# A nanobody against a Mesorhizobium DUF982 protein

Our target is a DUF982 domain-containing protein from Mesorhizobium, or possibly one domain of it. The site is mostly helical, with small alanines beside an isoleucine and several charged side chains.

Here is the target: MGAFSPLQIRLLDDKSISVSSICEAEQALLGQWPNKRAAVHRDACRLIAAAKDGTCNPAIAFAAFKAAAIEQRLLQPTSKSSALRMLNNVTKDLEA

And here is the starting nanobody, a VHH: EVQLVESGGGLVQAGGSLRLSCVASGIIIEDDDMAWYRQPPGNERDWVATIIEGVTFYADSVKGRFTVSRDNAKNTLYLQMNSLEPEDTATYYCWDVDHDIWGQGTLVTVSS

In silico complex, binder last:
């Protein structure tokens, strides 16, 4: 289920996928990553599996997935996210 | 204007310590996912560390020696670098992942 803000991930086979859940993160981790032996990738796999078993906080597991995607430069900016940030700036974010 | 400005770099002897700062203006970084990268001379930019919702992740080469923290009152991200080695010589950049903004970098040179 999509419990998290979606991440846009481009794998080595140029497949772009949207990841917003533990299940989707698990499937993404099985894809064509540049380095499946990297410690951050292995940690993401372990924590995602633990979150599915109920032994790890899903937010922590999803953060580990995002960190792995960042480390291997797979995280893509989304055009909708950029547009939303631009619109928020115009409406003057309410950080007062 | 939105920007990130890194500081705190310099020349340090091997085994020494430095703390880098990344000060944000024009945006609030308190709840943003943030990362540190470094670019050694003549090489590509390498990932160093990431902080996501208070959880920190580190490259194997810096784990145990570097620590990411932030001071939300100062809208600042820090990188504490201990036990520095010549291989840590690089320009260090901070990156706001959520806003897709990079700083201009601060040079760290570690001499033997």
């Amino acid at each position: 289920m999509g419990a998290f803000s979606p991440l846009q991930i481009r794998l080595l086979d140029d497949k772009s996928i949207s990841v917003s859940s533990i299940c989707e993160a698990e499937q993404a981790l099985l894809g064509q990553w540049p380095n499946k032996r990297a410690a951050v990738h292995r940690d993401a796999c372990r924590l995602i599996a633990a979150a599915k078993d109920g032994t790890c906080n899903p937010a922590i597991a999803f953060a580990a997935f995002k960190a792995a995607a960042i480390e291997q430069r797979l995280l893509q900016p989304t055009s909708k996210s950029s547009a939303l940030r631009m619109l928020n700036n115009v409406t003057k974010d309410l950080e007062a | 204007e939105v920007q990130l400005v890194e500081s705190g770099g310099g020349l340090v002897q091997a085994g020494g310590s430095l703390r880098l700062s990344c000060v944000a203006s024009g945006i609030i970084i308190e709840d943003d996912d943030m990362a540190w990268y470094r670019q050694p001379p003549g090489n590509e930019r390498d990932w160093v560390a990431t902080i996501i919702e208070g959880v920190t992740f580190y490259a194997d080469s810096v784990k145990g020696r570097f620590t990411v923290s932030r001071d939300n009152a100062k809208n600042t991200l820090y990188l504490q670098m201990n036990s520095l080695e010549p291989e840590d010589t690089a320009t260090y950049y901070c990156w706001d992942v959520d806003h897709d903004i990079w700083g201009q970098g601060t040079l760290v040179t570690v001499s033997s």

We number each chain sequentially, without an antibody scheme. All structures and binding effects here are predictions from modelled interfaces, and none is measured.

At the start, the binder's CDR2 residues T50, I52 and F57 cover the target's stretch from A63 to A67. Its W95 and V97 lie against target I70, while its D33 and D98 form salt bridges to target K66.

## CDR2 and the alanine patch

Our first mutant pairs I52Y in CDR2 with H99Y in CDR3, and it ranks far worse than the start. I52 sits against target A63, K66 and A67, while H99 only grazes target R85. The mutant has no reliable modelled placement. Tyrosine may be too bulky at 52, but we cannot separate the replacements.

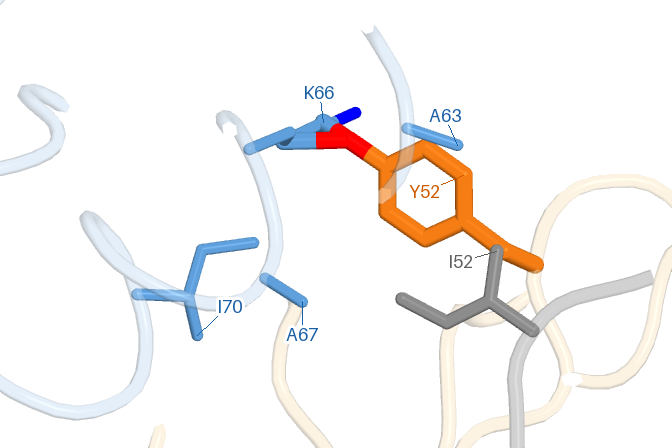
I52Y beside target A63, K66, A67 and I70, with the old side chain gray, the new one orange and target residues blue. Each close-up shows one of several predicted models, with close polar atoms joined by dashes; some don't hold up in repeat predictions, and the text doesn't count them.

Next comes V55W in CDR2, and computed binding goes up. Valine hardly reaches target I60, whereas tryptophan spreads over A59, I60 and A63, probably burying more nonpolar surface. This becomes the running best.

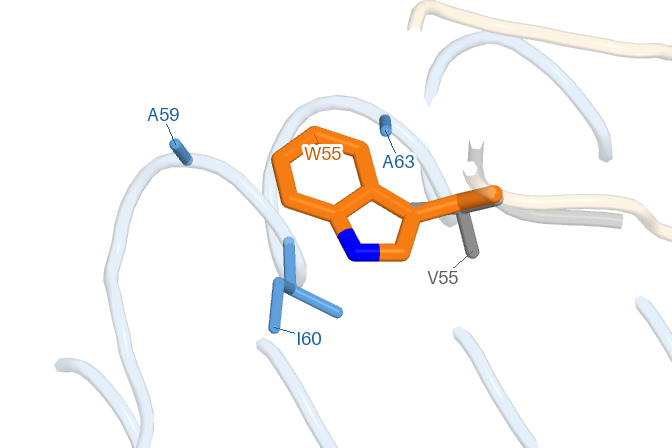
V55W with target A59, I60 and A63.

Now take I52L alone, which is a poorer predicted binder. Leucine meets the same target A63, K66 and A67, and the binder's H99 even gains contact with target K80. The contacts don't explain the loss, though leucine's different branching may fit less well.

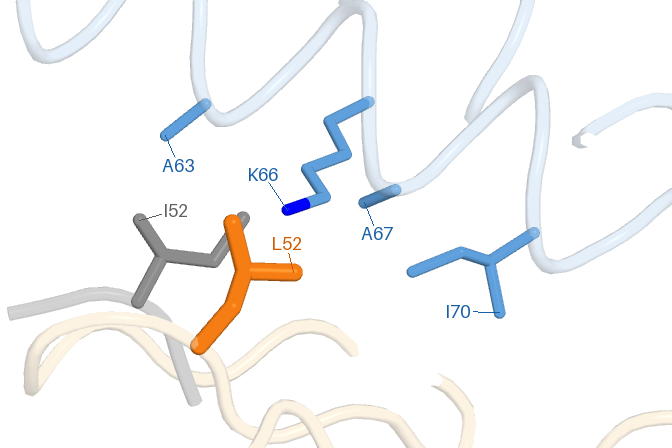
I52L near target A63, K66, A67 and I70.

Combine I52L with D100H in CDR3, and the mutant falls far behind the running best in the prediction. No dependable pose emerges. In the running best, D100 forms a salt bridge with target R85, so removing its charge plausibly adds to the cost of leucine.

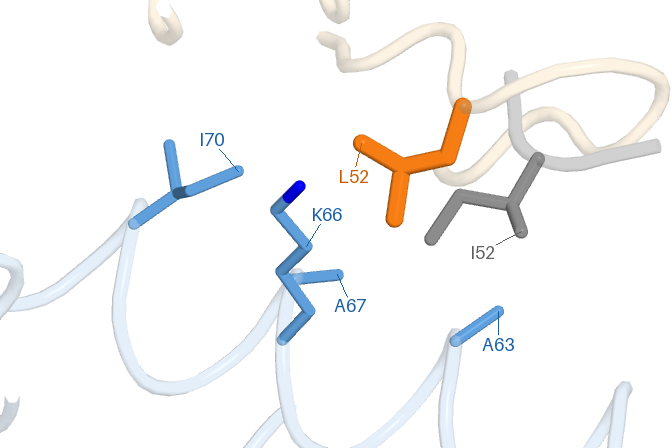
I52L from the double mutant, with target A63, K66, A67 and I70.

With I52K and D100K, computed binding goes sharply down. The pose is uncertain, but we can suspect repulsion: one lysine replaces a residue touching target K66, and the other replaces the acid paired with target R85.

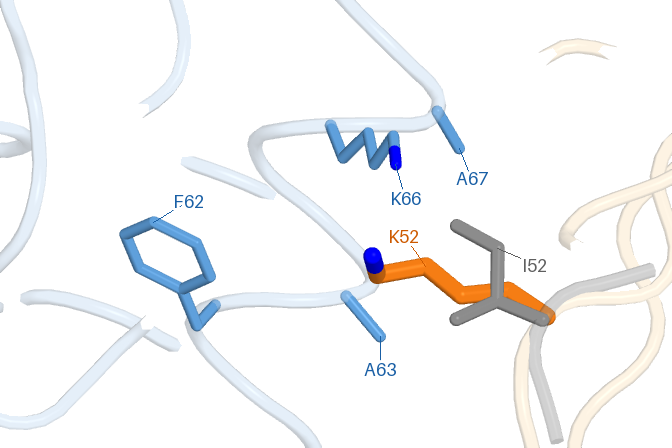
I52K laid onto the earlier design's pose, near target F62, A63, K66 and A67.

## The loops around K66

Let's turn to V97E with H99Y, both in CDR3. This mutant ranks better. Position 97 trades its contact with target I70 for packing on K66 and L75, plus a salt bridge to K66. Position 99, previously without a steady partner, now rests on target K80 and L84. Charge pairing and the larger ring may both help, and we carry both forward. This also casts more suspicion on I52Y in our first mutant.

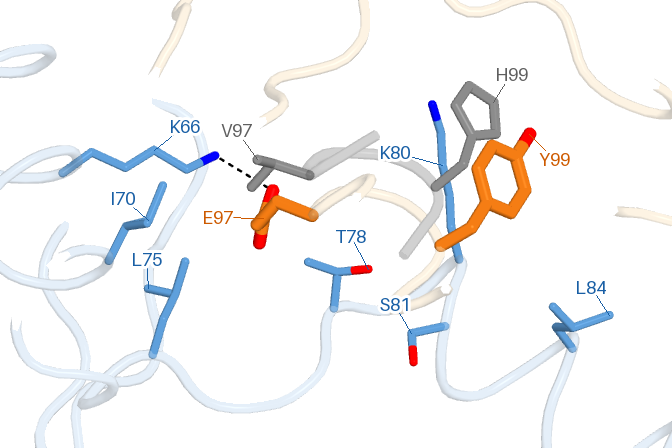
V97E and H99Y among target K66, I70, L75, K80 and L84.

W55R together with E97L is predicted to be strongly deleterious. The mutant cannot be placed with confidence. It gives up both the ring covering target A59, I60 and A63 and the acid paired with K66, and either loss could matter.

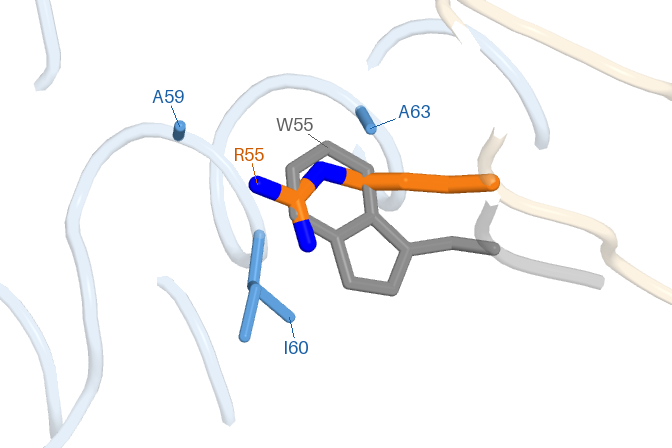
W55R beside target A59, I60 and A63.

What about F57K with D98N? It ranks far worse, and its pose is unresolved. In the running best, F57 covers target A63, A64 and A67, a nonpolar surface that should suit lysine poorly. D98 by now pairs with target K80, and asparagine lacks the charge for that bridge.

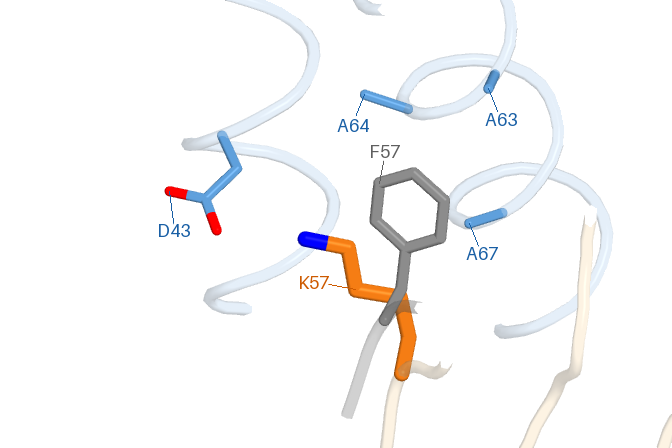
F57K near target D43, A63, A64 and A67.

The pair F57L and Y99D gives a much poorer predicted binder, again without a trustworthy pose. Both aromatic rings go, one from the target's alanines and one from its K80 and L84. Lost packing is a reasonable guess.

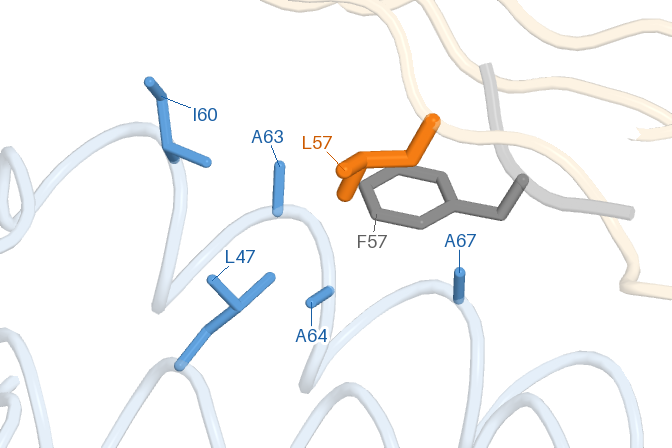
F57L with target I60, A63, A64 and A67.

Here is a single replacement in CDR1, D33N, and computed binding drops steeply. Asparagine still touches target K66 but cannot form a salt bridge, and the binder's E97 loses its own packing and bridge to that lysine. Since the shape hardly changes, the charge at 33 appears to matter, perhaps by holding K66 where both acids can reach it.

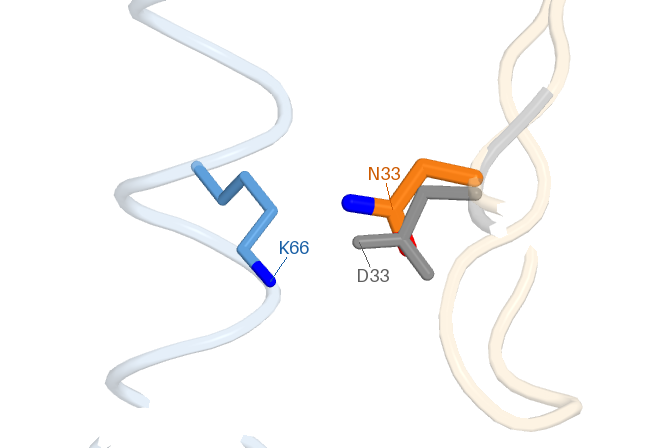
D33N and target K66.

## Along the CDR2 strands

Y58S is predicted to be about neutral. Tyrosine and serine alike only brush target V40, so this ring seems to contribute little. The running best keeps Y58.

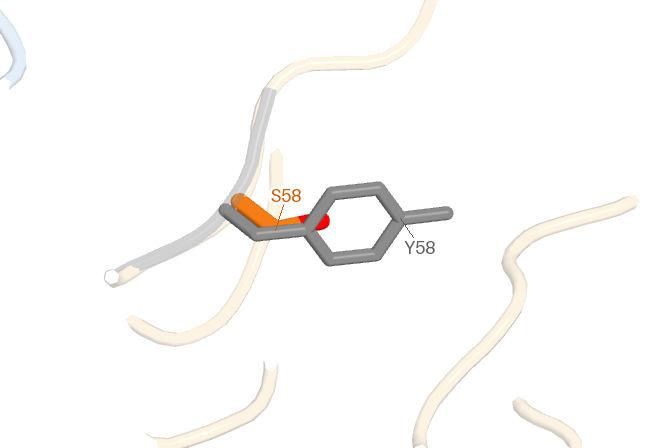
Y58S, with no target residue close enough to be drawn.

Now T50L with I52V comes out ahead in the prediction. Threonine touches only target A67, while leucine reaches K66, A67 and I70. Valine at 52 retains just A63, so the larger side chain may be filling room that the smaller one leaves.

The framework adjusts too. The binder's E44 and D46 gain salt bridges to target R73, and its W47 leaves target V40 and picks up A67. Its Y37 loses a hydrogen bond to the target's I70 backbone, and its D33 keeps the bridge to K66 but loses packing there. We take the pair into the running best, without crediting either alone.

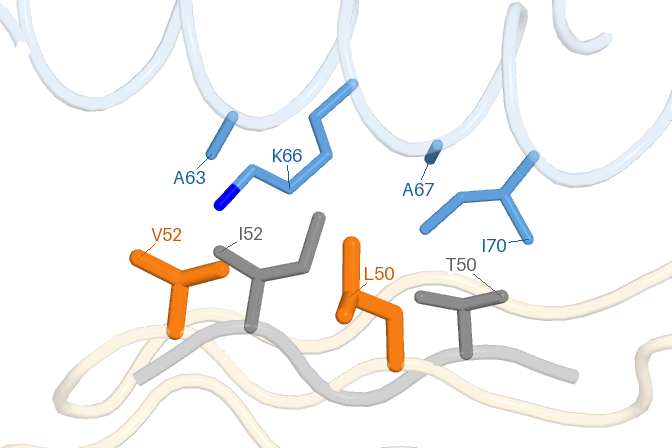
T50L and I52V against target A63, K66, A67 and I70.

## The loops and the rim of the site

With Y99K and D100Q, computed binding stays roughly level. Y99, which now only skims target S81, becomes a lysine with no steady contact. D100 loses a hydrogen bond to S81, and glutamine just grazes target P77. Added packing by the binder's D33 on K66, and E97 on K66 and L75, may compensate. Neither replacement is kept.

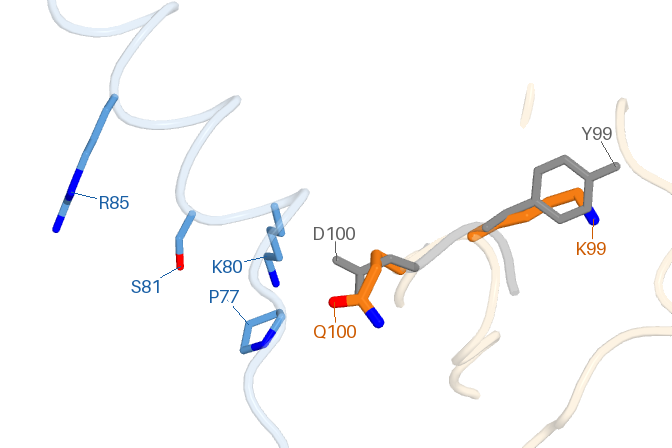
D100Q and Y99K near target P77, K80, S81 and R85.

D33Q plus W55Y ranks far worse. Glutamine offers target K66 a hydrogen bond in place of the salt bridge, and tyrosine keeps I60 but loses A59. The pose shifts: the binder's L50 leaves K66 and I70, while its Y37, R45 and D60 find target L87, M86 and the A39 backbone. This fits a need for charge at 33, although the smaller ring may share the blame.

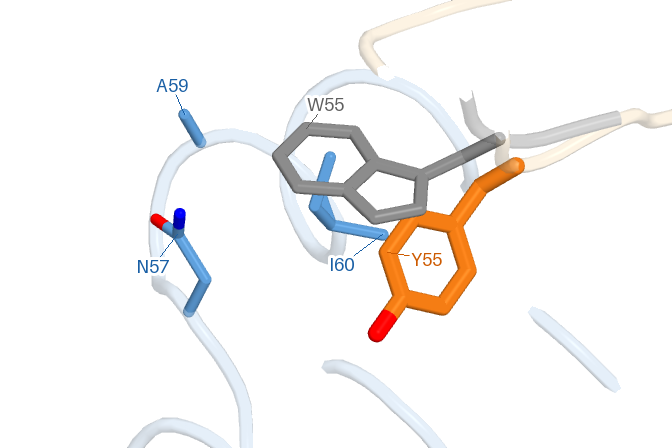
W55Y beside target N57, A59 and I60.

F57Y with Y99I lands far behind in the prediction. Tyrosine keeps target A63, A64 and A67 and adds a hydrogen bond to the A64 backbone, while position 99 swaps a glancing contact with S81 for one with R85. The binder's D46 loses its bridge to target R73, but these contacts hardly explain so large a fall.

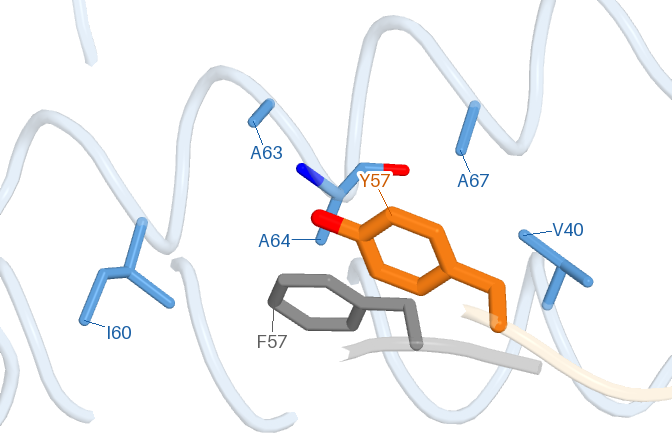
F57Y near target V40, I60, A63, A64 and A67.

Consider I29V in CDR1 with D98N in CDR3: this is a better predicted binder. Position 29 has no steady target contact either way. D98 has none at this stage, and asparagine lightly touches target K80, S81 and L84. At the binder's N-terminus, E1 now packs on target K92, though near the like-charged E95, and the V2 backbone hydrogen-bonds to target N88. The benefit may be indirect, and both replacements go forward. D98N also appeared in a losing mutant, but alongside F57K and when D98 still had a salt bridge.

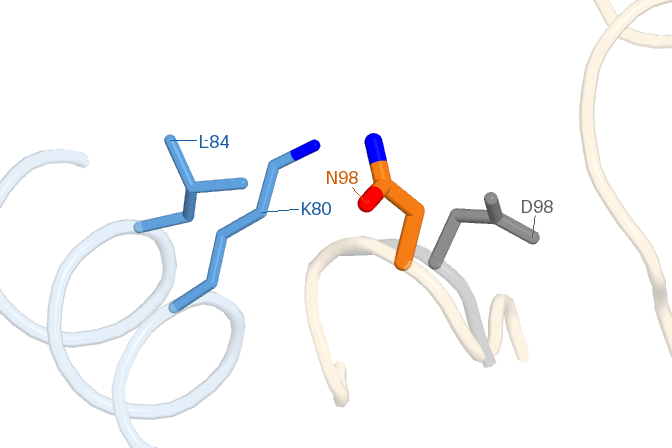
D98N near target K80 and L84, with the old binder laid onto the new pose.

For V52Y with N98Y, computed binding falls a long way, and no credible pose is found. Large rings replace a valine on target A63 and an asparagine skimming K80, S81 and L84. Crowding is plausible, especially as both mutants with tyrosine at 52 fare badly.

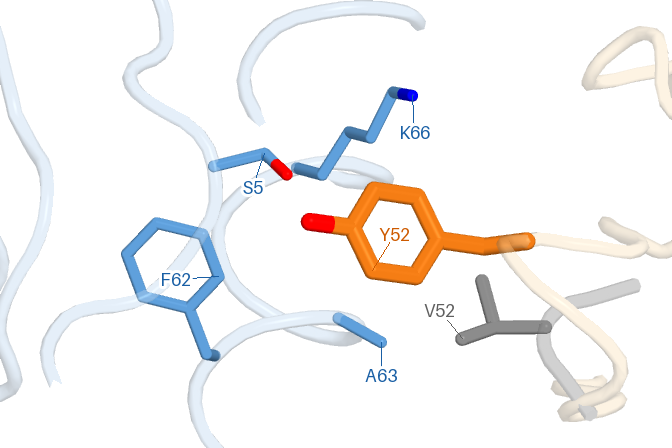
V52Y near target S5, F62, A63 and K66.

## The whole interface

The best design carries I29V, T50L, I52V, V55W, V97E, D98N and H99Y. It ranks far better than the start, and its predicted interface is confident.

Its sequence is: EVQLVESGGGLVQAGGSLRLSCVASGIIVEDDDMAWYRQPPGNERDWVALIVEGWTFYADSVKGRFTVSRDNAKNTLYLQMNSLEPEDTATYYCWDENYDIWGQGTLVTVSS

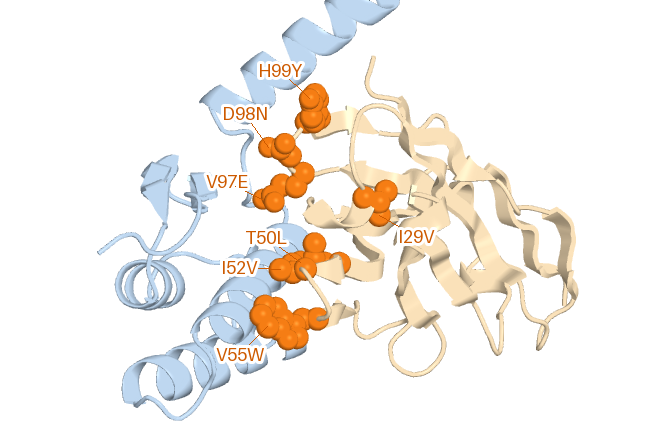
The final complex, with the target pale blue, the binder pale orange and side chains that differ from the start as orange spheres.

So what does this target want? The predictions favor nonpolar cover on its helix from A59 to I70: tryptophan at binder position 55, phenylalanine at 57, and leucine at 50 paired with a compact valine at 52, supported by W47 and W95. They also favor acids facing its basic residues, above all the binder's D33 at K66, joined by E97, with E44 and D46 at R73. The binder's Y99 on L84 and D100 at R85 seem more negotiable, and position 58 tolerates serine.

The predictions argue against removing the charge at 33 or putting leucine at 52. More tentatively, since these replacements come only in pairs, they disfavor tyrosine or lysine at 52, exchanging the rings at 55 and 57, and giving up the acid at 97.